# Fitting a nanobody to a DUF7742 protein

How can one binder satisfy acidic and greasy side chains that sit next to each other? That is the problem posed by this site on a DUF7742 domain-containing protein from Rhodobacterales, where helices mix aspartates with hydrophobic residues and loops flank them. All structures here, and all effects on binding, are computed rather than measured.

Target: MRPVQLADLEIAARVVAAQPAPARRAMVKLLCDQADMADIYRLGCGLAHPKFGTGTLMSAAMKHPQPVKPATSEPAFLTSLALLCAHLGGITPVDM

Starting nanobody: QVQLVESGGGLVQAGDSLTLSCAASGRNFENYAHGWFRQHPGKEREFVASILNRRNNTYYADSVKGRFTISRDDVKNMVYLQMNSLKPEDTAVYYCAAREQPPGGGSGKQKYYWGQGTQVTVSS

A model of the two together, with the target as the first chain:
């Protein structure tokens, strides 16, 4: 995927937090895979991916239903942000 | 620097199969996502298939889904495109591409590498 900025993490964490807790790890993987897929698509043909966006994590996340803005202090948001950061860092969370 | 060399193109009949190969040279092949693209005569290059730097993460253009299969061998530094049930509209120059995908996204300096292409011609 293209370089991850703080705004990418915020938007993606809101989409992940909207999932039931057991589905959040799968959603993290899905968003990151979609952003990676759109990145190679864009570099190869010069176009945004019709389903996965422009190769940023934000653009992939924005292809999913946008939740009502939860407070960034909410446990669901903070947990989802931690899952994203662990996945992007190549770390498998054991107790999350 | 990565170099990509495609092979396996040629002239075939409609309904035939071909396997394209992409030999990658360079370090850290496992950190690269790969794609196959094709260019029809007089048209812009289009996406065919991609495979991420993790197993089972593949994506296909709708026009080839179910007929084409992308795969990779990280030991041999090879990417493959298995093309089955070929049609005259599959006639194109096929390009292998590579994109560095480090954990945590890119540094903004990751490069995109292209092969020189291999011609596939499908006669009706």
């Amino acid at each position: 995927m293209r370089p991850v900025q703080l705004a990418d993490l915020e938007i993606a964490a809101r989409v992940v937090a909207a999932q039931p807790a057991p589905a959040r790890r799968a959603m993290v993987k899905l968003l990151c895979d979609q952003a990676d897929m759109a990145d190679i698509y864009r570099l190869g043909c010069g176009l945004a991916h019709p389903k996965f966006g422009t190769g940023t994590l934000m653009s992939a996340a924005m292809k999913h239903p946008q939740p009502v803005k939860p407070a960034t202090s909410e446990p669901a948001f903070l947990t989802s942000l931690a899952l994203l950061c662990a996945h992007l860092g190549g770390i498998t969370p054991v107790d999350m | 620097q990565v170099q990509l060399v495609e092979s396996g193109g040629g002239l075939v009949q409609a309904g035939d199969s071909l396997t394209l190969s992409c030999a990658a040279s360079g370090r850290n092949f496992e950190n690269y996502a790969h794609g196959w693209f094709r260019q029809h005569p007089g048209k812009e290059r289009e996406f065919v298939a991609s495979i991420l730097n993790r197993r089972n993460n593949t994506y296909y253009a709708d026009s080839v889904k179910g007929r084409f299969t992308i795969s990779r061998d990280d030991v041999k530094n090879m990417v493959y495109l298995q093309m089955n049930s070929l049609k005259p509209e599959d006639t194109a120059v096929y390009y292998c591409a590579a994109r560095e995908q480090p954990p945590g996204g890119g540094s903004g300096k990751q490069k995109y590498y292209w092969g020189q292409g291999t011609q596939v011609t499908v006669s009706s």

Numbering is sequential along each chain, with no antibody scheme. Mutations are always in the binder, and each variant is compared with the reference, the best design so far.

## CDR2, CDR3 and the helical face

Q: What are S50V and R99T likely to do to binding?

A: Likely diminish it. Val50 packs against target Met37 and Ile40, which serine only grazes. Thr99 keeps target Leu43 but gives up arginine's contact with Ile40 and salt bridge to Asp39. Either mutation could be responsible.

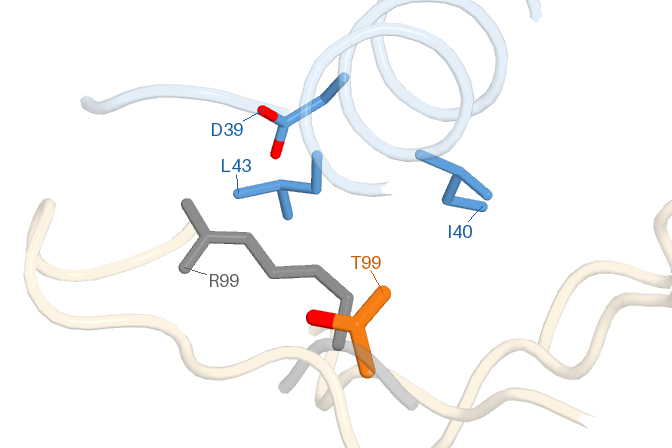
R99T beside target Asp39, Ile40 and Leu43, with the old side chain gray, the new one orange and the target blue. These views use one predicted model apiece and draw its polar contacts as dashes; the text counts only contacts that most of the models share.

Q: Would the L52V, Q101R, P102G variant bind better or worse than the reference?

A: Better, by prediction, and it becomes the reference. Val52 keeps leucine's contacts. Arg101 trades glutamine's hydrogen bond to the target Asp36 backbone for salt bridges with Asp33 and Asp36. Gly102, unlike proline, hydrogen-bonds through its backbone to target Met1 and Asp36. The pose shifts, bringing binder Pro103 against target Val4 and Leu88. Charge pairing and backbone freedom may both help.

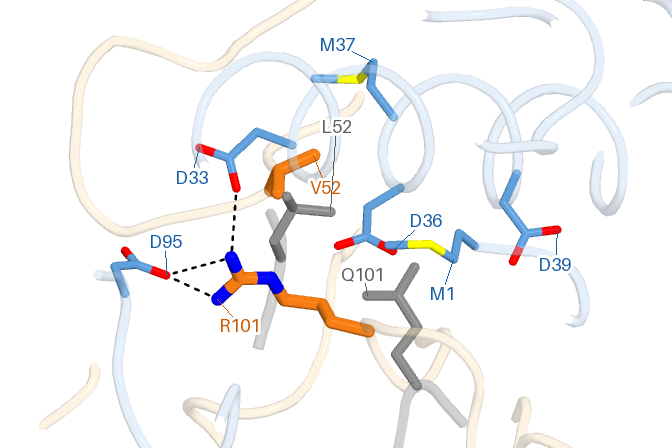
L52V and Q101R with target Asp33, Asp36 and Met37.

Q: After E100Y and P103E, does the binder attach better?

A: No, it is predicted to attach far less well, with no reliable pose. Binder Glu100 barely reaches the target, whereas Pro103 rests on target Met1, Val4 and Leu88. A charge plausibly suits that greasy patch poorly, though Tyr100 may contribute.

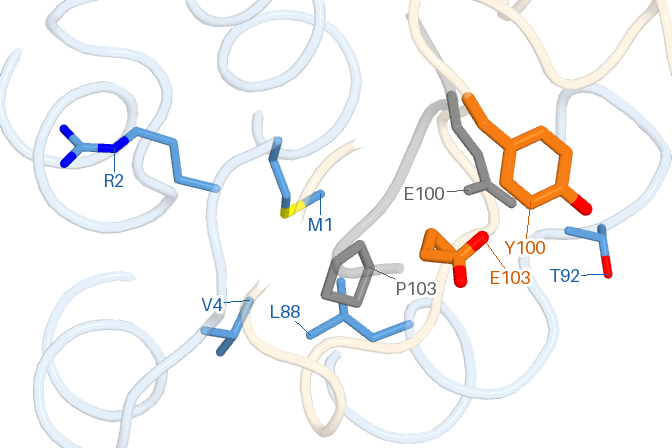
P103E and E100Y, laid onto the reference pose, near target Met1, Val4 and Leu88.

Q: Is R55K with N57R an upgrade for binding?

A: Yes, a predicted upgrade, and both are carried forward. Position 55 has no steady contact either way. Arg57 replaces asparagine's hydrogen bond to target Asp33 with a salt bridge and also packs on Leu30, making it the likelier contributor.

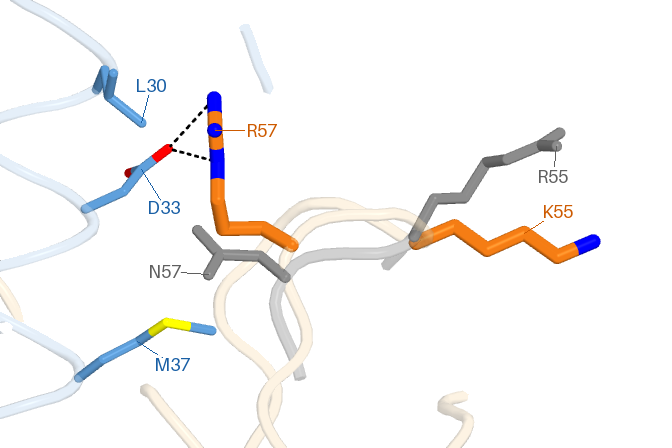
N57R and R55K with target Leu30, Asp33 and Met37.

## Around target Ile40 and Leu43

Q: Are A33G and G106Y bad news for binding?

A: Yes, very bad news in the model. Binder Ala33 packs on target Ile40, which glycine scarcely reaches. Position 106 merely brushes the target before and after. The lost methyl group may matter, as may a less flexible CDR3.

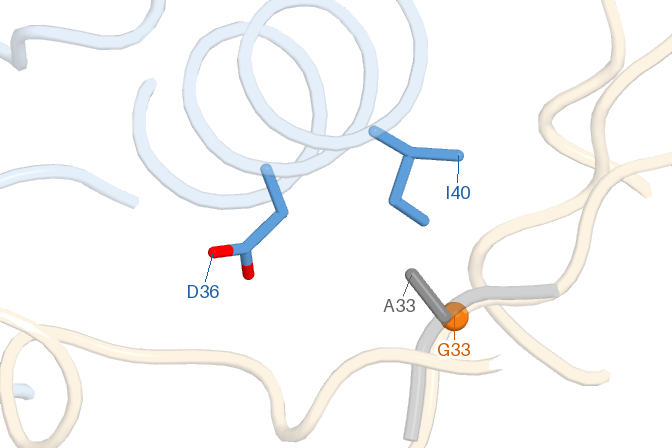
A33G beside target Asp36 and Ile40.

Q: What do Y59K, Q110M and Y112W do to the interaction?

A: They are predicted to loosen it greatly, leaving no dependable pose. In the reference, Tyr59 lies against target His49, Lys51 and Phe52, Gln110 hydrogen-bonds to the Met1 backbone, and Tyr112 touches Leu43. This variant cannot separate the three effects.

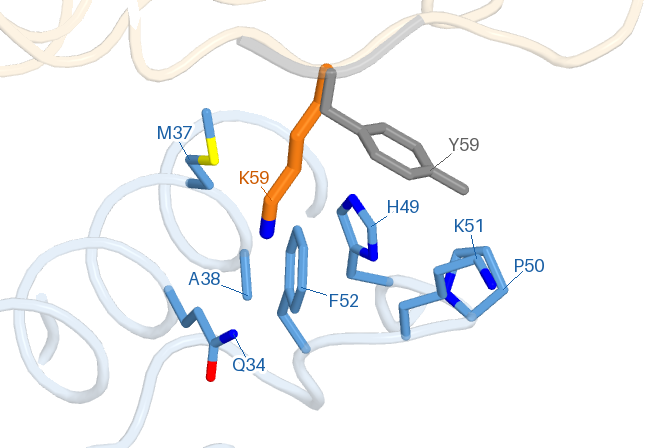
Y59K, laid onto the reference pose, near target His49, Lys51 and Phe52.

Q: What is Y112I likely to do to binding?

A: Likely enhance it greatly, making this the new reference. Isoleucine packs on target Leu43, as tyrosine does. Meanwhile, binder Pro103 gains contact with target Met1, and Gly104 and Gly105 form backbone hydrogen bonds to it. The smaller side chain may let CDR3 settle more closely.

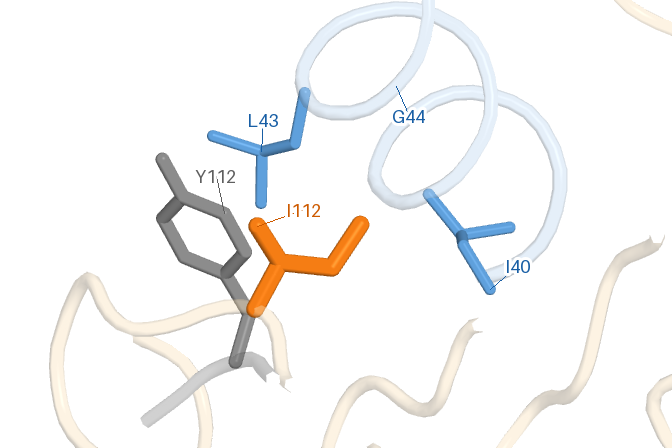
Y112I with target Ile40, Leu43 and Gly44.

Q: Would the R99A variant bind better or worse?

A: Neither; predicted binding is about the same, so the reference stays. Alanine still touches target Ile40 but loses Leu43 and the Asp39 salt bridge. That charge pair therefore appears dispensable here.

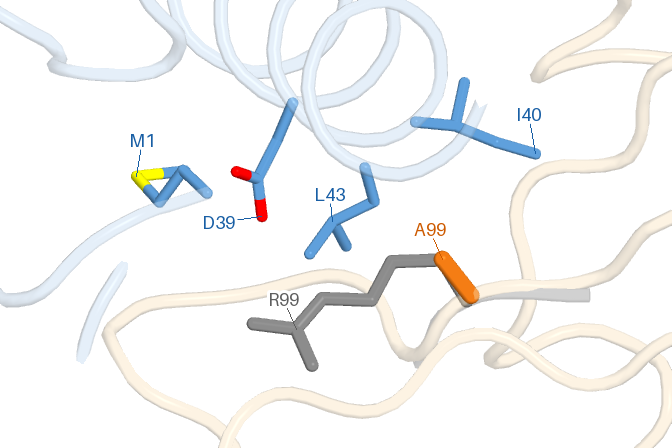
R99A beside target Asp39, Ile40 and Leu43.

## The two flanking loops of the target

Q: After Y59K alone, does the binder attach better?

A: No, it is expected to attach far less well, and no trustworthy pose emerges. Tyrosine spans target Met37, His49, Lys51 and Phe52. Lysine lacks that flat ring and would bring positive charge near Lys51. This mutation could by itself account for the earlier Y59K triple variant's result.

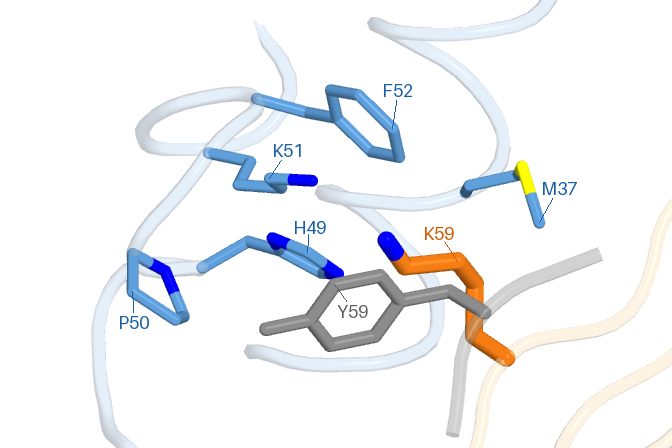
Y59K with target Met37, His49, Lys51 and Phe52.

Q: Is T58L with I112L an upgrade?

A: No, it is a predicted sideways move and is not kept. Position 58 only grazes target Met37 either way. Leu112 retains target Leu43 and adds Ile40, which binder Ala33 loses. Either branched hydrophobic residue seems to fit.

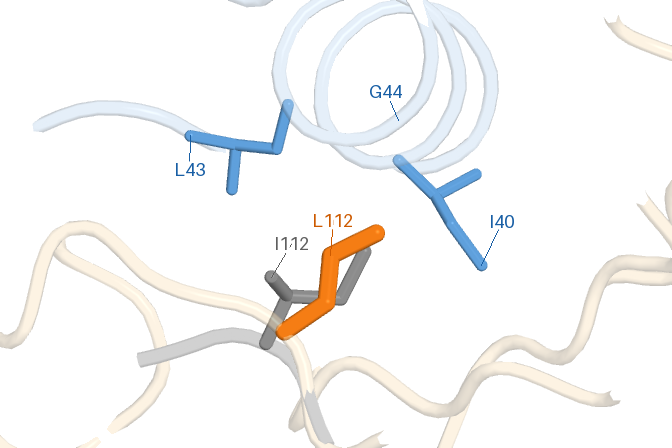
I112L with target Ile40, Leu43 and Gly44.

Q: Are H34Q, V52S and R101Y bad news for binding?

A: Yes, the computed loss is large. Position 34 stays marginal, while Ser52 loses valine's contact with target Met37. Tyr101 packs on target Cys32, Asp33 and Asp36 and hydrogen-bonds to His87, but forfeits arginine's salt bridges. The new contacts apparently cannot offset the lost charge pairing and hydrophobic cover.

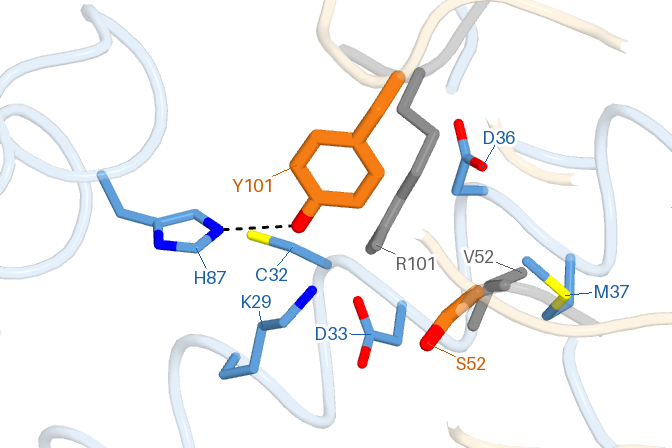
R101Y and V52S with target Asp33, Asp36, Met37 and His87.

Q: What do G35D and G105P do to the interaction?

A: They loosen it sharply in the prediction, which finds no convincing pose. Binder Gly35 lies just by target Ile40, an unwelcoming neighbour for aspartate. Gly105 bonds to the target Met1 backbone, and proline lacks an amide hydrogen and restricts the loop. Either could be disruptive.

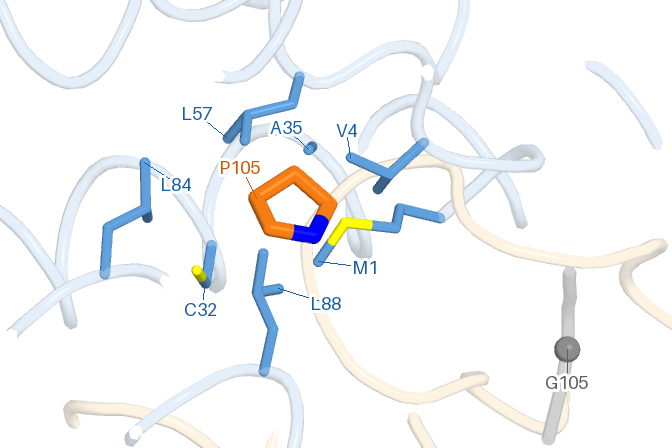
G105P, laid onto the reference pose, near target Met1, Val4 and Leu88.

## Around target Met37 and Ile40

Q: What are S50Y, R57H and Y59Q likely to do to binding?

A: Likely diminish it greatly. Tyr50 packs on target Asp36, Met37 and Ile40, much more than serine does, but binder Ala33 and Val52 lose contacts, perhaps through crowding. His57 reduces the Asp33 salt bridge to a hydrogen bond. Gln59 loses target His49 and Lys51, consistent with a preference for tyrosine.

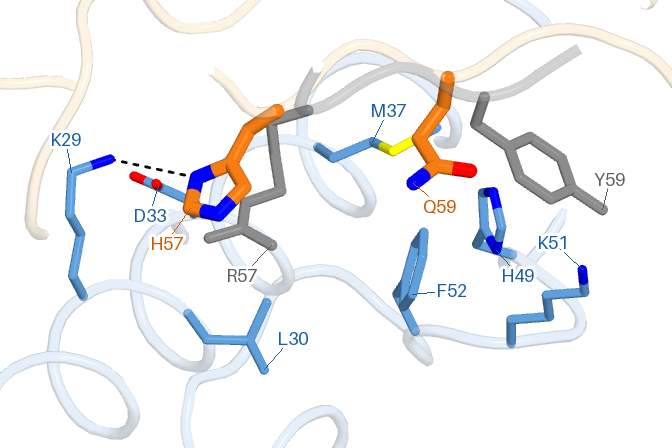
Y59Q and R57H with target Asp33, Met37, His49 and Phe52.

Q: Would the R57F, R99M variant bind better or worse?

A: About the same, by prediction, so the reference stands. The salt bridges these arginines make to target Asp33 and Asp39 disappear. Phe57 instead packs on target Asp33, Gln34, Met37 and Phe52, and Met99 on Asp36, Asp39, Ile40 and Leu43. Broader packing may compensate.

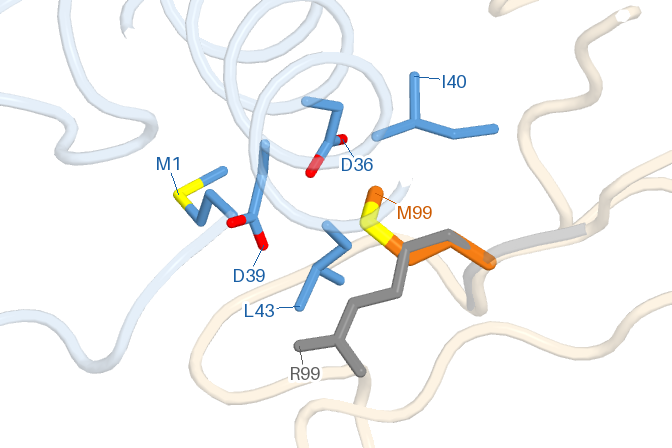
R99M with target Asp36, Asp39, Ile40 and Leu43.

Q: After H34M and Y59I, does the binder attach better?

A: No, it attaches less well in the model. Met34, like histidine, hardly meets target Ile40. Ile59 holds target Met37 and Phe52 but loses His49 and Lys51, suggesting that hydrophobicity alone cannot replace tyrosine's reach.

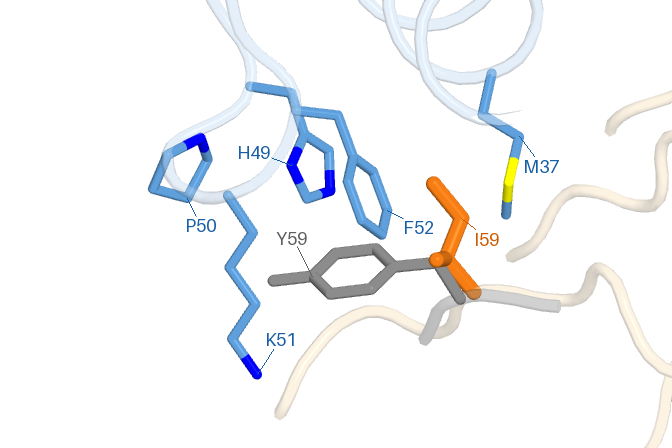
Y59I with target Met37, His49, Lys51 and Phe52.

Q: Is H34F an upgrade?

A: No, it is computed to be a sideways move and is not adopted. Both rings only skim target Ile40, so there is little contact to gain or lose.

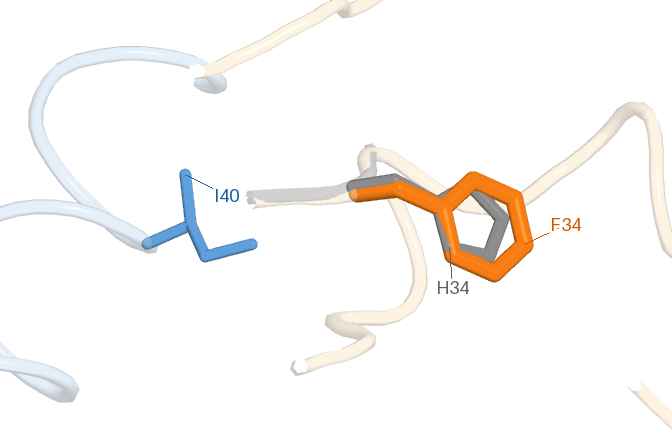
H34F near target Ile40.

## What the target wants

The best design carries L52V, R55K, N57R, Q101R, P102G and Y112I. It has a confidently modelled interface and is predicted to bind far better than the start.

Final nanobody: QVQLVESGGGLVQAGDSLTLSCAASGRNFENYAHGWFRQHPGKEREFVASIVNRKNRTYYADSVKGRFTISRDDVKNMVYLQMNSLKPEDTAVYYCAARERGPGGGSGKQKIYWGQGTQVTVSS

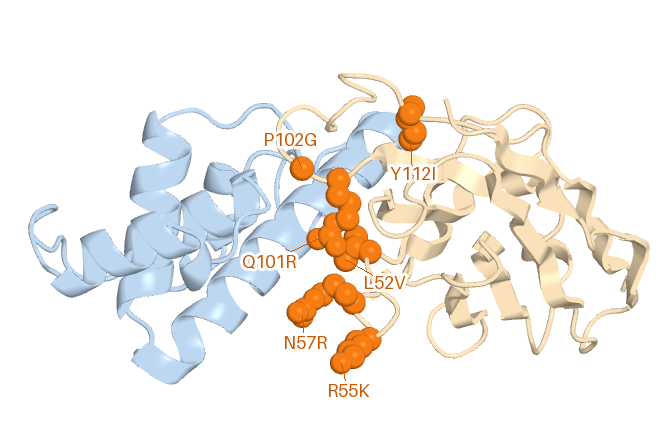
The final complex, target pale blue and binder pale orange, with side chains that differ from the start as orange spheres.

The predictions favor arginine at binder position 101, facing target Asp33 and Asp36, and at 57, where phenylalanine may also serve. They favor Tyr59 against the target's His49–Phe52 loop and a branched aliphatic residue at 112 against Leu43. Binder Ala33 and Val52 provide compact cover for target Ile40 and Met37, while framework Phe37, Phe47 and Trp114 pack along Tyr41, Gly44 and Cys45. In CDR3, Gly102, Gly104 and Gly105 bond to the target Met1 backbone, with Pro103 on the adjoining hydrophobic patch.

Binder positions 34, 58 and 99 appear more tolerant. The clearest thing to avoid is lysine at 59. Evidence from combined mutations also cautions against acids at 35 or 103, larger residues at 50, and stiffening the glycine-rich CDR3.